The target was a DUF4168 domain-containing protein from Thiomicrospira.

Target sequence: MFKLFLSTIVLSSSVLATNAIAQAQQNQQPAPAGMQQHMPQNTPSDDKVEKFAVSLVKVEQVKQGLQAELSERPANEVNDELLQQVNAKFQQEATEIISAEGLSVNEYSGMINLMQQDQQFLAMVQQKVEEVQSQ

Starting minibinder sequence: SNIFFFSKKVLKKLLKVYKKNKDKFEEFEKKFEKGEDVSEEYSELFSLLSSSLDDEEDLNNFIFQISSEQDLYDFVKFLKRVLKKLKQ

Predicted structure:
Amino acid sequence: MFKLFLSTIVLSSSVLATNAIAQAQQNQQPAPAGMQQHMPQNTPSDDKVEKFAVSLVKVEQVKQGLQAELSERPANEVNDELLQQVNAKFQQEATEIISAEGLSVNEYSGMINLMQQDQQFLAMVQQKVEEVQSQ
Amino acid sequence: SNIFFFSKKVLKKLLKVYKKNKDKFEEFEKKFEKGEDVSEEYSELFSLLSSSLDDEEDLNNFIFQISSEQDLYDFVKFLKRVLKKLKQ
Repeated sequence: MFKLFLSTIVLSSSVLATNAIAQAQQNQQPAPAGMQQHMPQNTPSDDKVEKFAVSLVKVEQVKQGLQAELSERPANEVNDELLQQVNAKFQQEATEIISAEGLSVNEYSGMINLMQQDQQFLAMVQQKVEEVQSQ
Repeated sequence: SNIFFFSKKVLKKLLKVYKKNKDKFEEFEKKFEKGEDVSEEYSELFSLLSSSLDDEEDLNNFIFQISSEQDLYDFVKFLKRVLKKLKQ
């Protein structure tokens, strides 16, 4: 029962990403009839959950690497042009990781949203992340 | 990490949201430091920040960089530093 580190990666972030994605999706829809007591998205298959967990770990690693590179730069070199270049590199690498796992960006963002709404899904993702990080 | 790589355009929008909702961001920060459950605060603040971004690319970039409560906490500290510099 000493699996403390993986809960920190995914436990907290899923709530806010879910709200942001749900708001964007609902803003493009007519008002629902109130018959949907659960989210309209289907629960992802176990295969998609594993692909999402792998993507999540890899995207976080890329982010941390880029943050470390920026930290090593002299302060006078960290200007808006560099930040735009790093941002573009991050977005390209994240999209490539997500696509390489067979997910679209929308599917990835949607699963971040689902983690906020579904405690069982969150637990599934945490388990997969633990498996990915212990290999 | 307290380093983020948003463009100046995006950062200005996020700073406006922070300044308009400073009390809510500070409440989130205090509760997070105490180890309290901040899921409700995090949900509201993420929604406020993300709603300020009208470009799909900017929104995805925000989601990819701010994907956890820890990320938002680090981001709040970063925004505070940015604001301190801008007042000079």

Every structure and binding outcome here was predicted by computation, not measured.

Candidate 1, F46Y+E69Y, was predicted to be neutral, leaving the starting design as the incumbent. Neither original residue had a persistent target contact. Y46, in helix 2, lay against target Q116, while Y69, in helix 4, grazed target S13. As the binder shifted, its E57 gained a backbone hydrogen bond to target Q91 and its N61 lost packing there, so gains and losses may have cancelled.

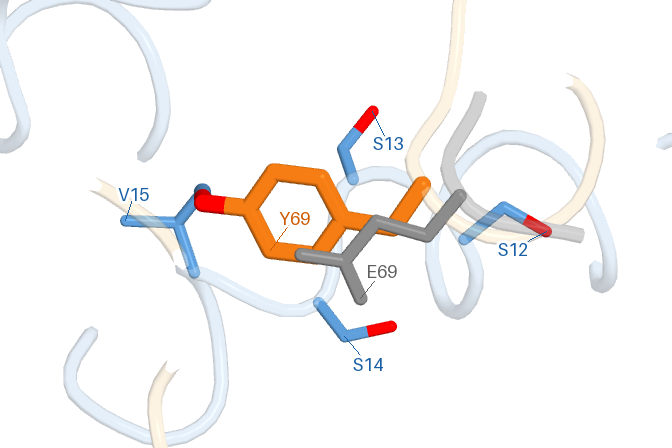
E69Y beside target S12 to V15, with the old side chain gray, the new one orange and target residues blue. In every panel, a dashed line is a polar contact in that particular model; the description keeps to bonds found in a majority of the models.

Candidate 2, N61K, underperformed severely in silico. N61, in helix 3, had hydrogen-bonded to target N87 and Q91; with lysine, the binder could not be placed reliably. A long, charged side chain probably fitted poorly where a short amide had paired with other amides.

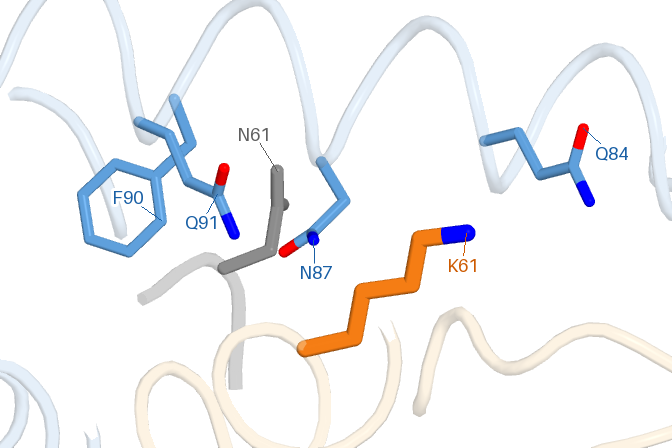
N61K with target Q84, N87, F90 and Q91.

With candidate 3, I3F+E69Y, predicted affinity decreased. In the binder's N-terminal loop, F3 kept isoleucine's backbone hydrogen bond to target Q67 and its contacts with L70 and S71, and also reached V78. Y69 found no lasting partner, and binder N61 lost packing against target Q91. Neither swap could be blamed individually.

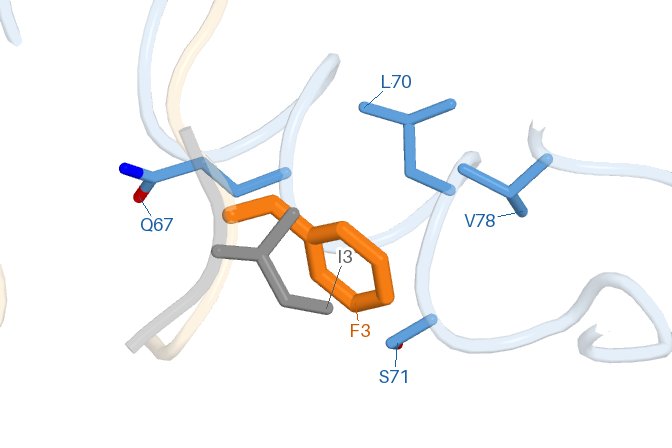
I3F with target Q67, L70, S71 and V78.

Candidate 4, L45M, left predicted affinity essentially unchanged and was not kept. Neither hydrophobic side chain engaged the target from this helix 2 position, although the binder moved.

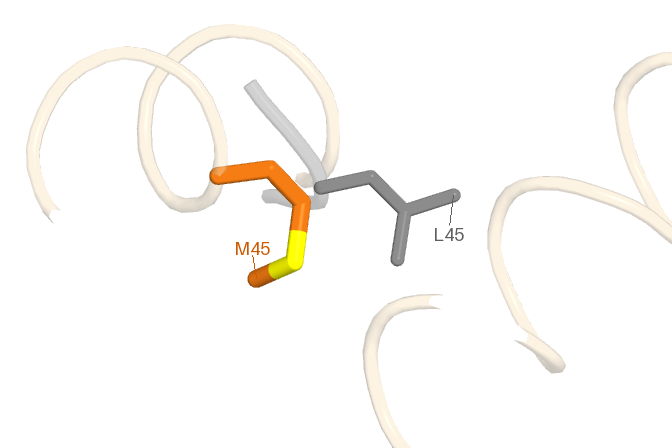
L45M, with no target residue near enough to draw.

Candidate 5, S1D+S68N+E69Y, outperformed the incumbent in silico and replaced it. Y69 now rested on target L16, a suitable nonpolar partner for an aromatic ring, where glutamate had made no stable contact. S1 had lain against target Q67; D1 only brushed S71, and binder N2 took over at Q67. Loop residue N68 kept serine's faint contact with target I9 but not S12, and binder I3 left target S71. The new ring contact may have helped, but earlier candidates containing E69Y had brought no gain, so the credit belonged to the combination.

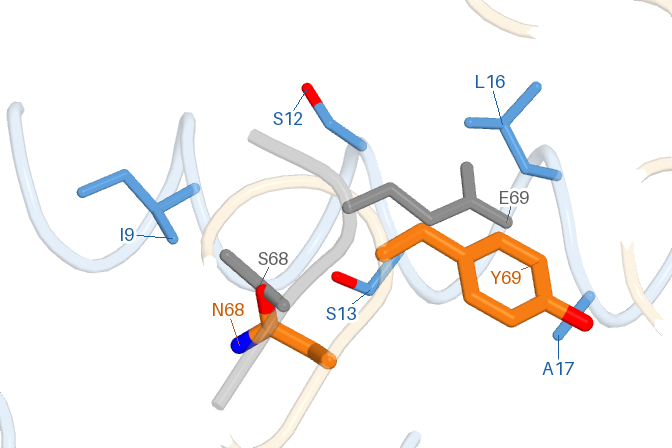
S68N+E69Y with target I9, S12, S13 and L16.

Candidate 6, I3F+Y42F, was strongly disfavored by the calculation. Removing the hydroxyl of Y42, in helix 2, cost a hydrogen bond to target Q116, though the ring stayed in contact. Where I3 had met only target L70, F3 also engaged Q67, S71 and V78. Binder K8 exchanged its backbone hydrogen bond to target D80 for a salt bridge. The cost of the missing hydroxyl could not be separated from that of I3F.

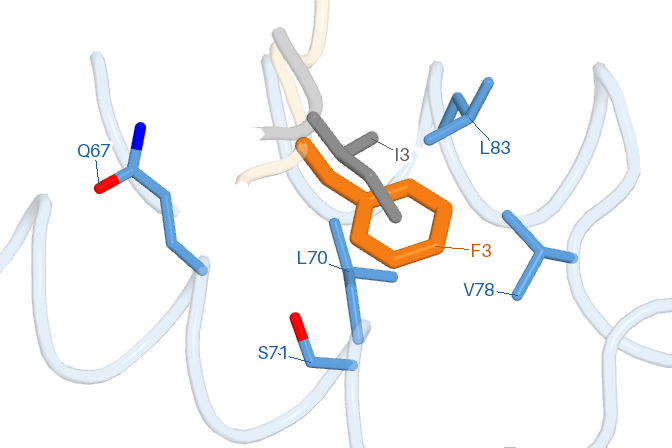
I3F among target Q67, L70, S71, V78 and L83.

For candidate 7, G35V+E36L+N61H, predicted affinity decreased sharply, and no dependable complex emerged. Loop residues G35 and E36 had made no lasting target contact, whereas N61 had hydrogen-bonded to target N87 and leaned on Q91. Given the lysine result, histidine's bulk was a plausible cause, although the hydrophobic swaps could also have disturbed the loop.

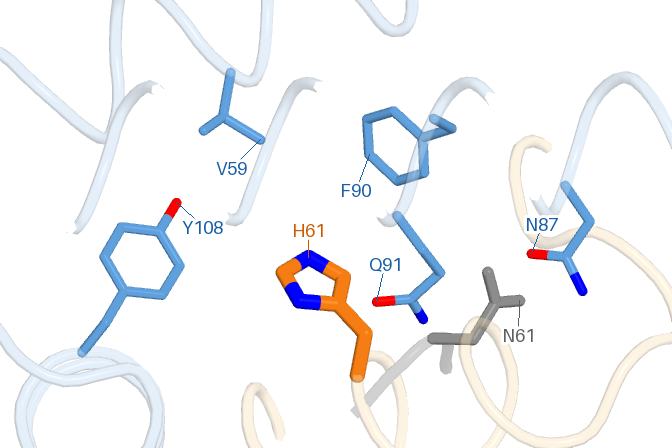
N61H, overlaid on the earlier design's pose, with target N87, F90 and Q91.

Candidate 8, G35S, was neither favored nor disfavored by the calculation, and the incumbent stayed. Serine, like glycine, found no regular target partner from this loop.

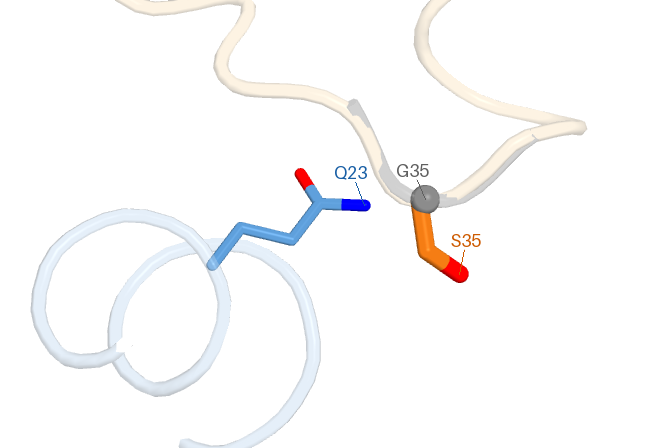
G35S near target Q23, with the old binder overlaid on the new pose.

Candidate 9, I3F alone, was predicted to be strongly deleterious. The ring retained isoleucine's contact with target L70 and added S71 and V78, and a backbone hydrogen bond formed to Q67. However, the binder shifted and its N2 came away from target Q67. Extra contacts did not mean a better predicted fit; accommodating the larger side chain may have compromised the surrounding interface.

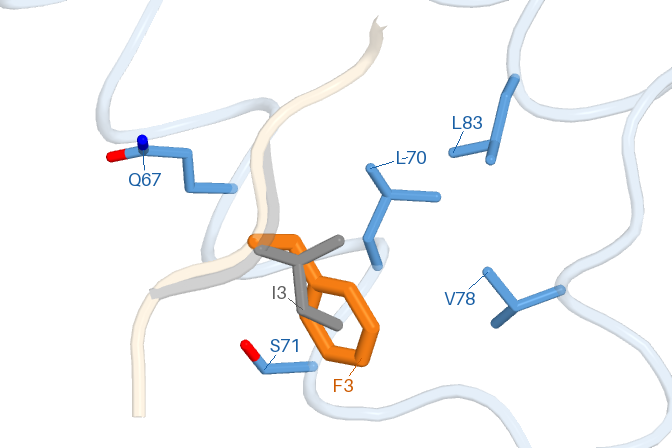
I3F beside target Q67, L70, S71, V78 and L83.

Candidate 10, D1S+I3F, underperformed the incumbent in silico. Where D1 had skimmed target S71, the restored serine hydrogen-bonded to Q67. F3 engaged target Q67, L70 and S71, and binder N2 again lost its contact. The decline was milder than with I3F alone, suggesting partial compensation by serine.

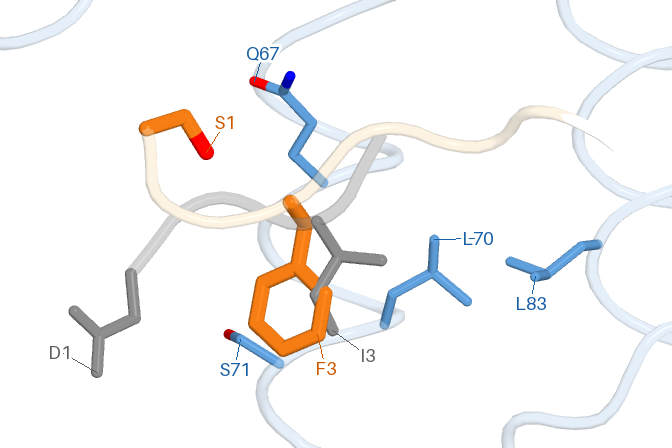
D1S+I3F with target Q67, L70, S71 and L83.

Candidate 11, N2Q+N61T+Y69I, performed on a par with the incumbent in silico and was set aside. T61 lost asparagine's packing against target Q91 but preserved the hydrogen bond to N87, suggesting that a small polar residue sufficed. Q2 held target Q67 more loosely than N2 had, and I69 met target L11 in place of L16. Binder I3 and S7 gained contacts with target S71 and Q84, respectively, possibly offsetting the losses.

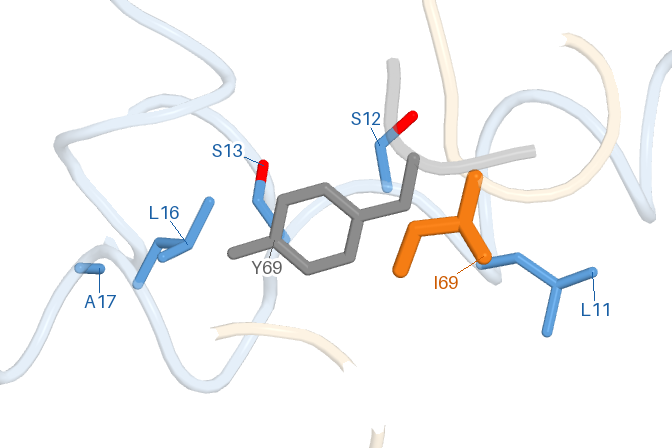
Y69I with target L11, S12, S13 and L16.

Predicted affinity increased with candidate 12, S67T, which became the incumbent. In the loop after helix 3, serine had sat against target I112 and made a backbone hydrogen bond to Q116. Threonine made only glancing contact with those residues and target L16, so the contacts did not explain the gain. Its branched side chain may have steadied the loop.

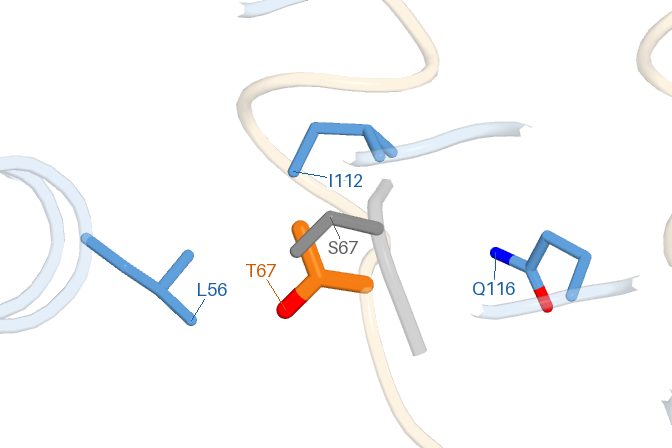
S67T with target L56, I112 and Q116.

Candidate 13, E40K+N60M, was heavily disfavored by the calculation. Position 40, in helix 2, had no consistent target contact with either charge. In helix 3, M60 replaced asparagine's hydrogen bond to target S109 with packing against V105 and S109. Depriving that hydroxyl of its partner may have been costly, though the charge reversal could also have contributed.

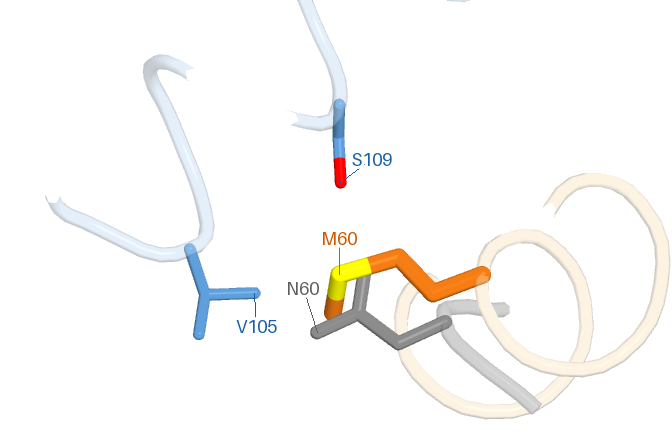
N60M with target V105 and S109.

Candidate 14, I63N, was predicted to be neutral and was not adopted. In helix 3, isoleucine had contacted target S109 and I112; asparagine retained only I112. New contacts may have compensated: binder E56 hydrogen-bonded to target N106, while binder N60 and F64 reached target V105 and Q91, respectively.

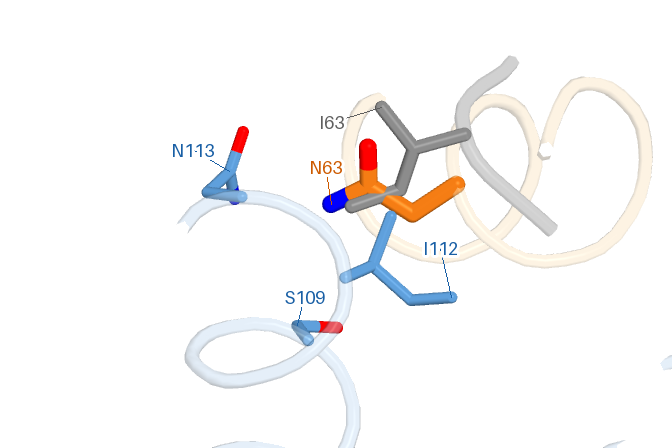
I63N with target S109, I112 and N113.

With candidate 15, N2D+I3E, predicted affinity decreased. D2 lost asparagine's contact with target Q67. E3 kept target L70 and gained S71 and a backbone hydrogen bond to Q67, but gave up V78, which I3 reached in this incumbent. A carboxylate probably suited that nonpolar patch poorly, although neither swap was tested alone.

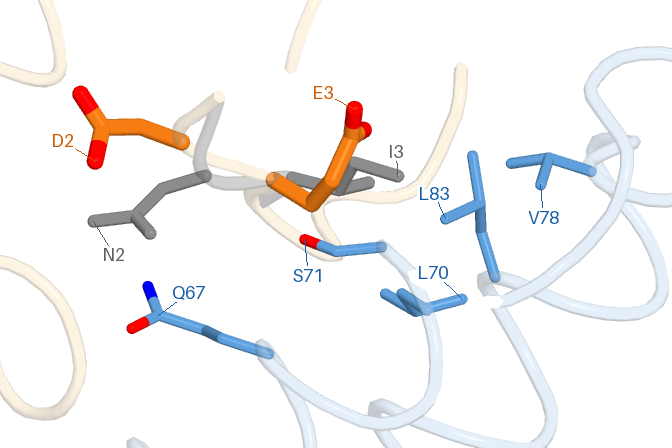
N2D+I3E with target Q67, L70, S71 and V78.

Candidate 16, E56D+Y69E, was predicted to be beneficial, and both swaps were carried forward. Shortening E56, in helix 3, removed a marginal contact with target N106. Restoring E69 traded tyrosine's packing against target V15 and L16 for a light touch on S13. The binder repositioned and its T67 settled against target I112, so the benefit may have been indirect. The ring at position 69 was evidently dispensable.

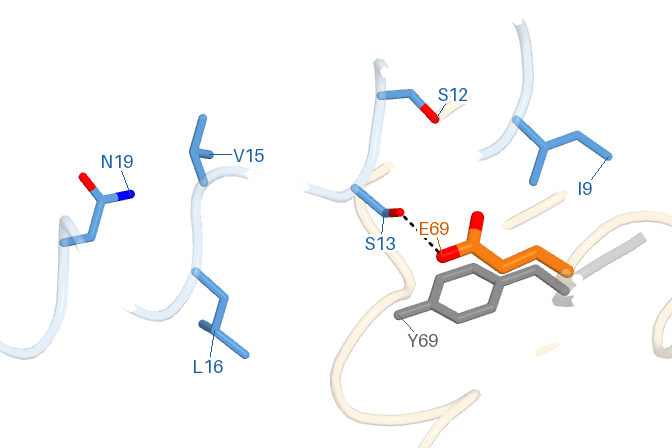
Y69E with target S13, V15 and L16.

Candidate 17, F64V+Q65T, underperformed by a wide margin in silico, and its placement on the target was uncertain. In helix 3, F64 had nestled among target F90, A94, I98 and Y108, while Q65 had lain against target K63 and F90, with a backbone hydrogen bond to K63. The shorter replacements probably could not fill that space, and their β-branching may also have weakened the helix. Their individual effects remained unresolved.

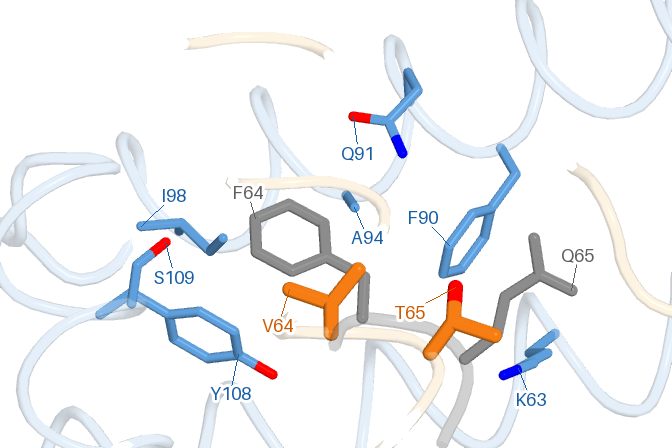
F64V+Q65T with target K63, F90, A94, I98 and Y108.

The best design overall was candidate 16, which differed from the start by S1D+E56D+S67T+S68N. It greatly outperformed the starting design in silico, and its interface was predicted with confidence.

Final sequence: DNIFFFSKKVLKKLLKVYKKNKDKFEEFEKKFEKGEDVSEEYSELFSLLSSSLDDDEDLNNFIFQITNEQDLYDFVKFLKRVLKKLKQ

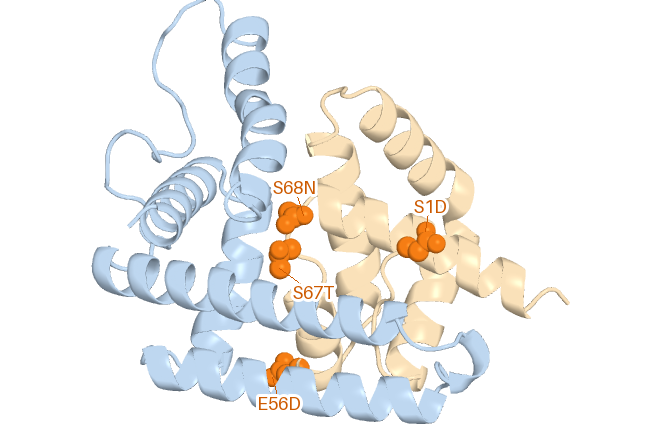
The final complex, with the target pale blue, the binder pale orange and side chains that differ from the start as orange spheres.

The predictions favored a binder with hydrophobic anchors in its N-terminal loop and helix 3. Binder F5, never varied, lay among target K63, L66, Q67, L70, V86, N87 and F90. Beside it, a medium-sized aliphatic residue, I3, suited target L70 and V78, while the large aromatic F64 covered target F90, A94, I98 and Y108.

Around these anchors, the predictions favored compact polar residues: N60 bonded to target S109, N61 (or perhaps threonine) bonded to target N87, and T67 beside target I112 and Q116. Binder Y42 hydrogen-bonded to target Q116, binder N2 and Q65 met target Q67 and K63, and binder K8 and D71 formed salt bridges with target D80 and K63. Binder positions 45, 63 and 69 appeared more permissive. The clearest swaps to avoid were I3F and N61K. Evidence from combined swaps also argued against acidic residues at positions 2 and 3, phenylalanine at 42, methionine at 60, histidine at 61, and short branched residues at 64 and 65.